Residue replacements in a minibinder for ribosomal protein bL19

The target was large ribosomal subunit protein bL19 from Chlamydia trachomatis serovar L2b.

Target sequence: MGNLIKELQDEQCRTDLADFCVGDTIRVATNISEGGKERVQVFQGTVMARKGGGAGETVSLHRVAYGEGMEKSFLLNSPKIVSIEVVKRGKVSRARLFYLRGKTGKAAKVKELIGSRAAKK

Starting binder sequence: PPREASKEEVARFAAELLRRLVRAVRRARDDVEAVRRVTRRYLRELRRRYGLTPNSMMYVLLMVLKYVEERDFRLVLWDFLVELNEEQ

Backbone model:
Amino acid sequence: MGNLIKELQDEQCRTDLADFCVGDTIRVATNISEGGKERVQVFQGTVMARKGGGAGETVSLHRVAYGEGMEKSFLLNSPKIVSIEVVKRGKVSRARLFYLRGKTGKAAKVKELIGSRAAKK
Amino acid sequence: PPREASKEEVARFAAELLRRLVRAVRRARDDVEAVRRVTRRYLRELRRRYGLTPNSMMYVLLMVLKYVEERDFRLVLWDFLVELNEEQ
Repeated sequence: MGNLIKELQDEQCRTDLADFCVGDTIRVATNISEGGKERVQVFQGTVMARKGGGAGETVSLHRVAYGEGMEKSFLLNSPKIVSIEVVKRGKVSRARLFYLRGKTGKAAKVKELIGSRAAKK
Repeated sequence: PPREASKEEVARFAAELLRRLVRAVRRARDDVEAVRRVTRRYLRELRRRYGLTPNSMMYVLLMVLKYVEERDFRLVLWDFLVELNEEQ
């Protein structure tokens, strides 16, 4: 029973895919077309899930704006992604992150893990 | 009225910001704050002197980010990307 939970948590922090895992706060810059012109959009949020594998892997981000939760998903291998940057490392379980989906305000904030490991990466 | 920079202009503006950042970091006691101050001043110059849109300035920063490896400097540049995104 306990090993299954650890295995699921380890799957959330894949080193071969990206330098972030569930609970981290990241910023994503995407290139989109509007009326035939290219524009950049930036979205910052907490990583709630990484799903799928290979070319189809998606990442779900959650952000609270004006007291309301917003969630946006990205295809990690999409050519529309210009850049991804990790802002803060998170220290939360998967269950707590899904709980936050139903909350707004301060309850949606993830406590940042501040330490030498986060500063080095 | 604001205008979009061409790809050639973006490259020239990015190169100039990179030169200013290298000079400032070499001379500064607090190098992260120097990156912040120089970038803010240069973005103001791009807006006021060259009339660039937030979108064009974001492309300049994204190009600069290709040549900046230090995480703390990258985070400063990303803070400006977020600010510019909120303006558009």

All structures and changes in binding described here came from prediction, and none from measurement.

The first candidate combined N55E and W78E. Binder N55, in helix 3, had rested against target R39 and hydrogen-bonded to the backbone of V40. Binder W78, in helix 4, had covered target R27, V28, A29, V42, S83 and E85, with a hydrogen bond to E85. The candidate was predicted to bind worse, and the starting design remained the running best. No reliable binding position emerged. A small, charged glutamate was probably a poor substitute for an indole ring spread over partly nonpolar strands, although the effects of the two replacements could not be separated.

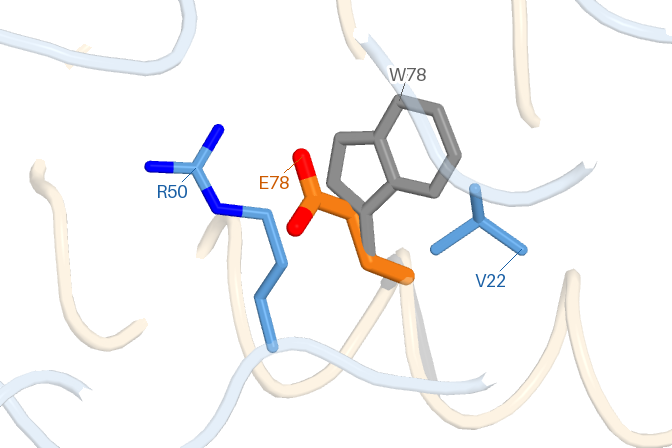
W78E near target V22 and R50, with the old binder overlaid on the new pose, the old side chain gray, the new one orange and target residues blue. Only one of the repeated predictions is pictured each time, with dashes for its possible hydrogen bonds; a bond that most other predictions lack is treated as absent in the text.

The second candidate carried D31E in binder helix 2, where the aspartate had made no consistent contact with the target. The modelled interaction got stronger, and this became the running best. The glutamate found no steady partner either, but the binder shifted, bringing its Y67 against target L113 and letting its R71 hydrogen-bond to the backbone of target V87. Any benefit was therefore likely to be indirect.

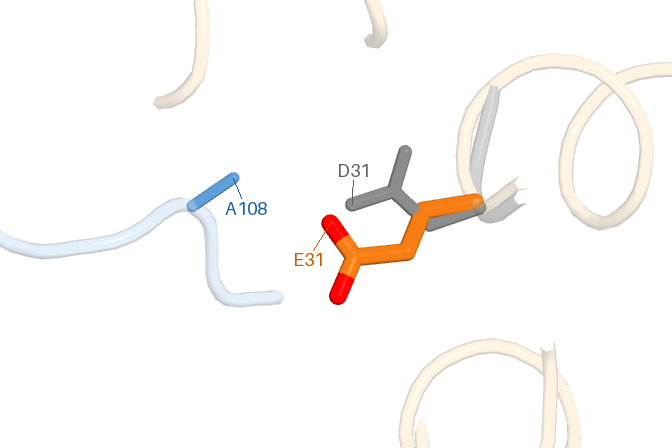
D31E and target A108, with the old binder overlaid on the new pose.

Next came V82E, in helix 4, where the binder's valine had leaned on target R27. This candidate was expected to be a far weaker binder and was set aside. It could not be placed on the target with confidence. A glutamate beside an arginine might suggest a salt bridge, but arginine also offers a hydrocarbon stem for packing, and a compact nonpolar neighbor may have suited it better here.

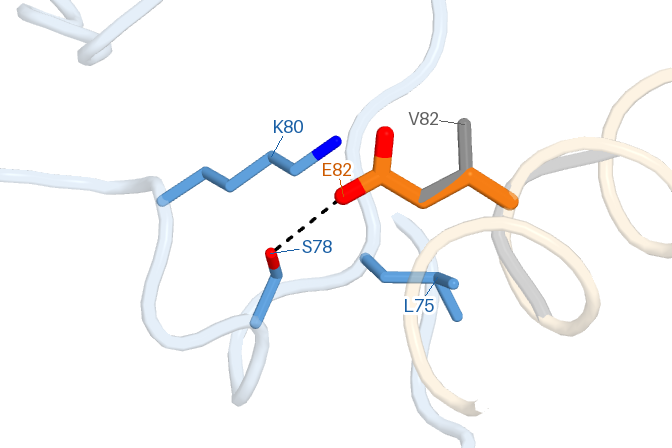
V82E and target L75, S78 and K80, with the old binder overlaid on the new pose.

The replacement N85D changed a helix 4 asparagine that had touched target V42 and hydrogen-bonded to its backbone. It was predicted to be damaging and was not kept. The complex had no dependable arrangement from which to read new contacts. Aspartate resembles asparagine in shape but lacks its hydrogen-bond donor, a loss that may have mattered in this version of the binder.

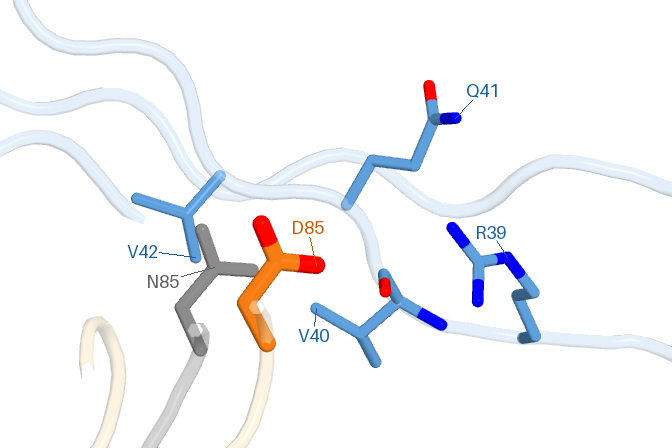
N85D with target R39, V40, Q41 and V42.

The fifth candidate paired Y59R with L65A, both in helix 3. Binder Y59 had hydrogen-bonded to target N31 and lain against V40, while binder L65 had no regular partner on the target. The pair was predicted to be advantageous, and both replacements entered the running best. R59 took over the tyrosine's contacts, and A65 stayed out of steady contact. Elsewhere, binder Q88 gained packing with target R39, but binder Y67 left target L113, and hydrogen bonds were lost from binder N55 to the target E38 backbone and from binder W78 to target E85. These contacts did not explain the gain or show which replacement produced it.

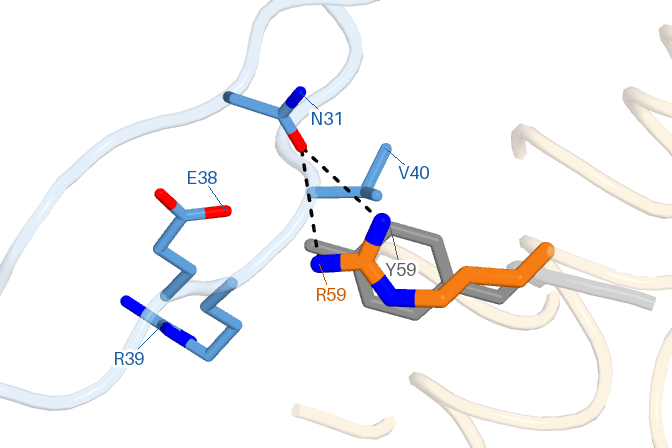
Y59R with target N31, E38, R39 and V40.

P1S and D79E were then made together. The binder's N-terminal proline had formed no lasting contact, whereas its D79, in helix 4, had a salt bridge with target R27. Predicted binding was about the same, so the running best stood. The longer E79 only grazed R27, while new salt bridges joined binder E4 to target K37 and binder K7 to target E7. These gains near the binder's N terminus might have offset the lost bridge.

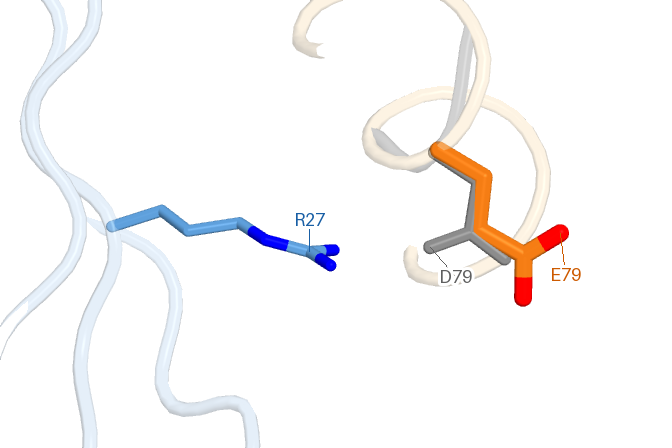
D79E and target R27, with the old binder overlaid on the new pose.

The seventh candidate, L62M, altered a helix 3 leucine nestled against target A29, V40 and V82. The modelled interaction got much weaker, and leucine was retained. No well-defined complex was obtained. Methionine is also hydrophobic, so the likely difficulty was shape: its longer, flexible, unbranched chain may have fitted this cluster of small nonpolar residues poorly.

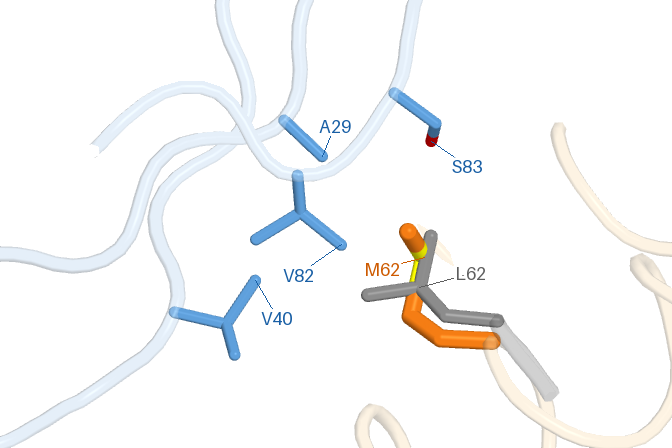
L62M with target A29, V40, V82 and S83.

One turn away on the same helix, M58W replaced a methionine that had rested on target V40. The candidate was predicted to bind far worse and was dropped. Its position on the target was uncertain. With binder residues 55, 59 and 62 also gathered around target V40, there was probably too little room for a rigid indole ring.

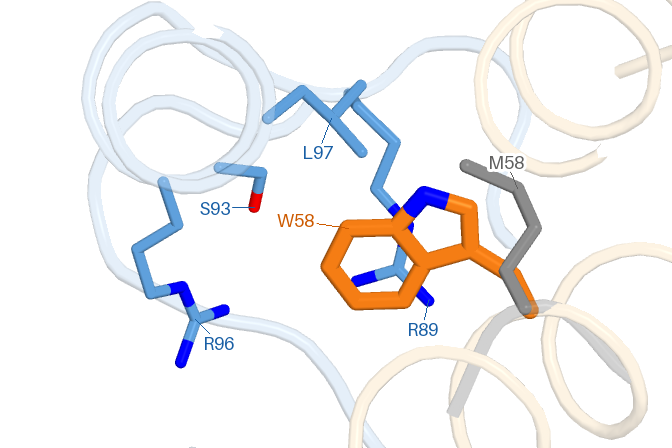
M58W and target R89, S93, R96 and L97, with the old binder overlaid on the new pose.

R59Y restored the binder's original tyrosine while leaving A65 in place. The arginine had hydrogen-bonded to target N31 and touched V40. The reversal was predicted to be tolerated, with little change either way, and the running best kept R59. Tyrosine made those same contacts and added a hydrogen bond to the backbone of target R39. The binder also shifted, setting its L18 and L21 against target I114 and its L18 against target A118, while its Q88 lost packing with target R39. Since either residue served at position 59, the fifth candidate's gain seemed more likely to have come from L65A.

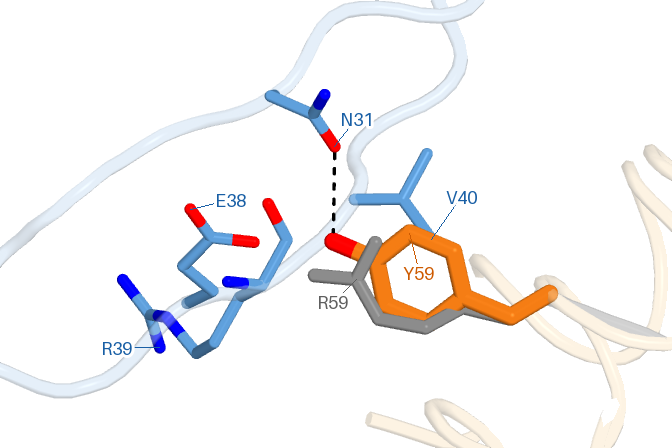
R59Y and target N31, E38, R39 and V40, with the old binder overlaid on the new pose.

The tenth candidate joined L62T with R74N. Binder L62 had sat on target A29, V40 and V82, and binder R74, in helix 4, had lain along target E85 in a salt bridge. A much weaker binder was expected, and neither replacement was carried forward. No trustworthy placement was found. Threonine would cover less of the nonpolar patch, and asparagine lacks arginine's reach and charge, so either or both could have been responsible.

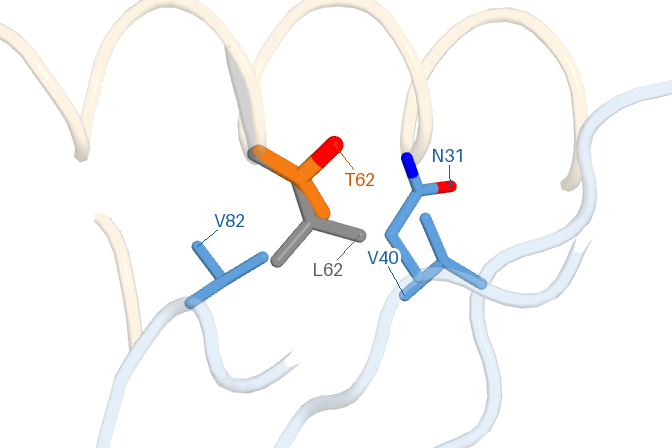
L62T and target N31, V40 and V82, with the old binder overlaid on the new pose.

At the binder's C terminus, Q88Y replaced a glutamine that had touched target R39 and hydrogen-bonded to the backbone of V40. The modelled interaction was essentially unchanged, and glutamine stayed. Tyrosine preserved the packing on R39 but gave up the hydrogen bond. Meanwhile binder V25 and E31 reached target K121, the latter through a salt bridge. The terminal hydrogen bond thus appeared either dispensable or compensated.

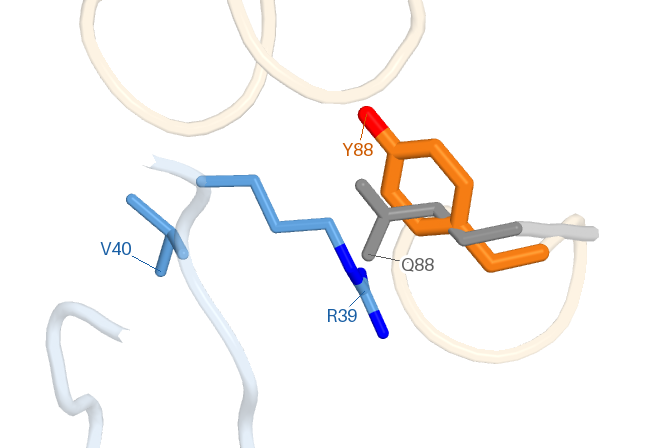
Q88Y with target R39 and V40.

The twelfth candidate carried D79E alone, again changing the binder aspartate that paired with target R27. It was predicted to bind worse, though with some doubt, and was not adopted. E79 once more made only glancing contact with R27, although binder W78 gained packing on target V28 and binder E86 a hydrogen bond to target Y66. The extra methylene apparently moved the carboxylate out of position, and the N-terminal salt bridges seen in the sixth candidate did not appear to make up for it.

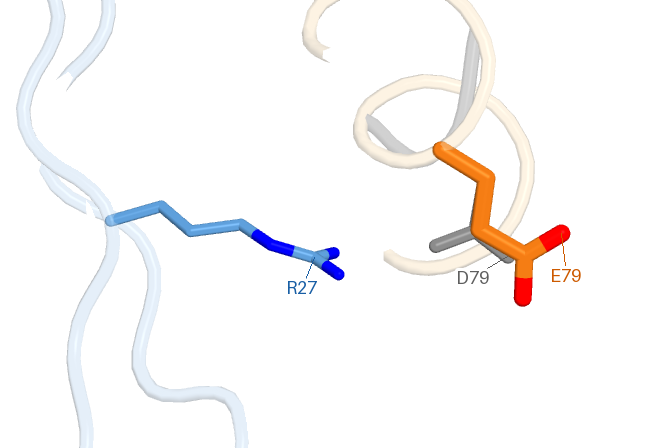
D79E with target R27.

E69K reversed the charge of a binder loop residue between helices 3 and 4 that had no persistent target contact. This candidate was expected to be a stronger binder and became the running best. The binder shifted on the target, but the lysine acquired no steady partner, so direct contacts left the improvement unexplained. An effect on the loop or the neighboring helices was one possibility.

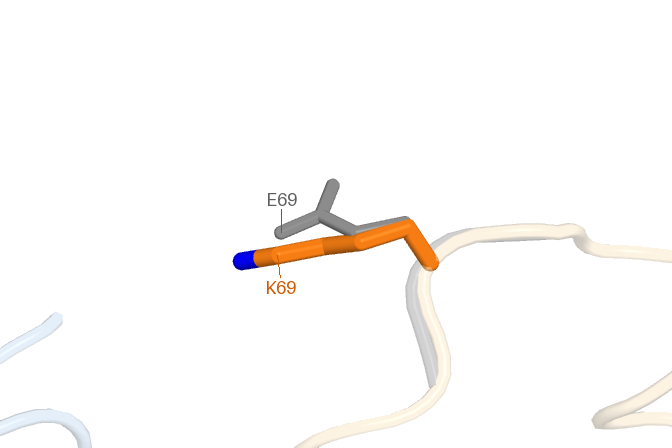
E69K with the old binder overlaid on the new pose and no target residue near enough to draw.

N85D was then made in the binder that now carried E31, R59, A65 and K69. As before, the asparagine had touched target V42 and hydrogen-bonded to its backbone. The candidate was predicted to bind about equally well, and the running best kept N85. The aspartate lay against target Q41 and V42 without the hydrogen bond, and binder R59 lost a bond to the backbone of target E38. The contrast with the fourth candidate suggested that the cost of this replacement depended on the rest of the binder.

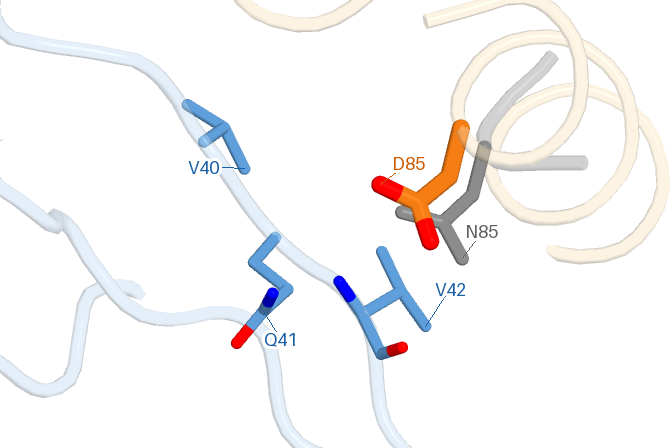
N85D with target V40, Q41 and V42.

Another candidate combined L75N and N85E in helix 4. Binder L75 had only brushed target R27, E85, V86 and V87, and binder N85 had its packing and backbone hydrogen bond at target V42. The pair was predicted to be severely damaging and was discarded. No convincing bound arrangement remained. Asparagine may have removed useful nonpolar cover, or glutamate may have been too long for a place beside the target backbone, but neither was tested alone.

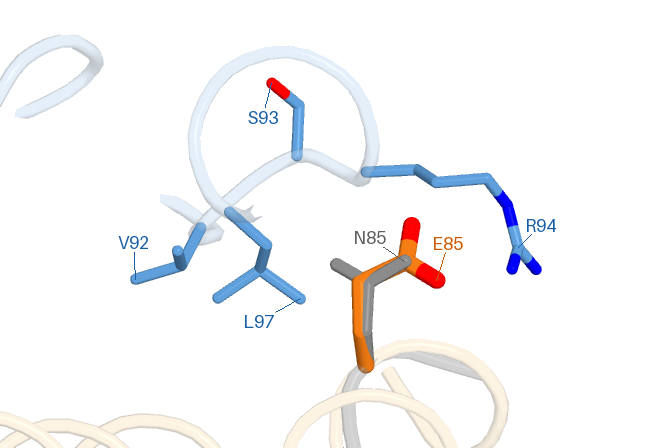
N85E and target V92, S93, R94 and L97, with the old binder overlaid on the new pose.

The overall best was the thirteenth candidate, carrying D31E, Y59R, L65A and E69K. It was predicted to bind far better than the starting design, with moderate confidence in the modelled interface.

Final binder sequence: PPREASKEEVARFAAELLRRLVRAVRRARDEVEAVRRVTRRYLRELRRRYGLTPNSMMRVLLMVAKYVKERDFRLVLWDFLVELNEEQ

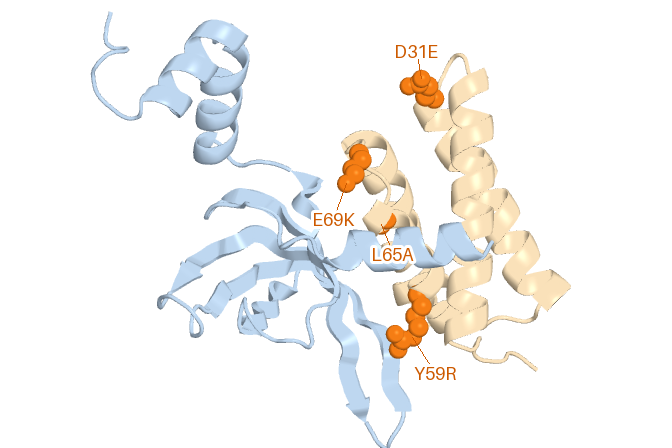
The whole final complex, with the target pale blue, the binder pale orange and the side chains that differ from the start as orange spheres.

The predictions favored a binder that laid helices 3 and 4 across the target's strands with closely fitted nonpolar side chains. These were binder M58 on target V40, binder L62 on target A29, V40 and V82, and binder V82 on target R27. The broad ring of binder W78 probably belonged with them, although it was replaced only as part of a pair. Around this center, the predictions leaned toward a short aspartate at binder position 79 for target R27. The best design also retained R74 for target E85 and L75 beside it, neither tested alone, and used N55, R71 and N85 to hydrogen-bond to the target backbone. Binder position 59 accepted arginine or tyrosine, and position 88 glutamine or tyrosine.

The changes to avoid, by these predictions, were a bulky ring at binder position 58, a differently shaped side chain at 62, and an acid at 82 or, less certainly, at 55 and 78. An acid at binder position 85 was neutral at best. The predicted gains came with the central residues left intact, and each involved a replacement at a position without steady target contact.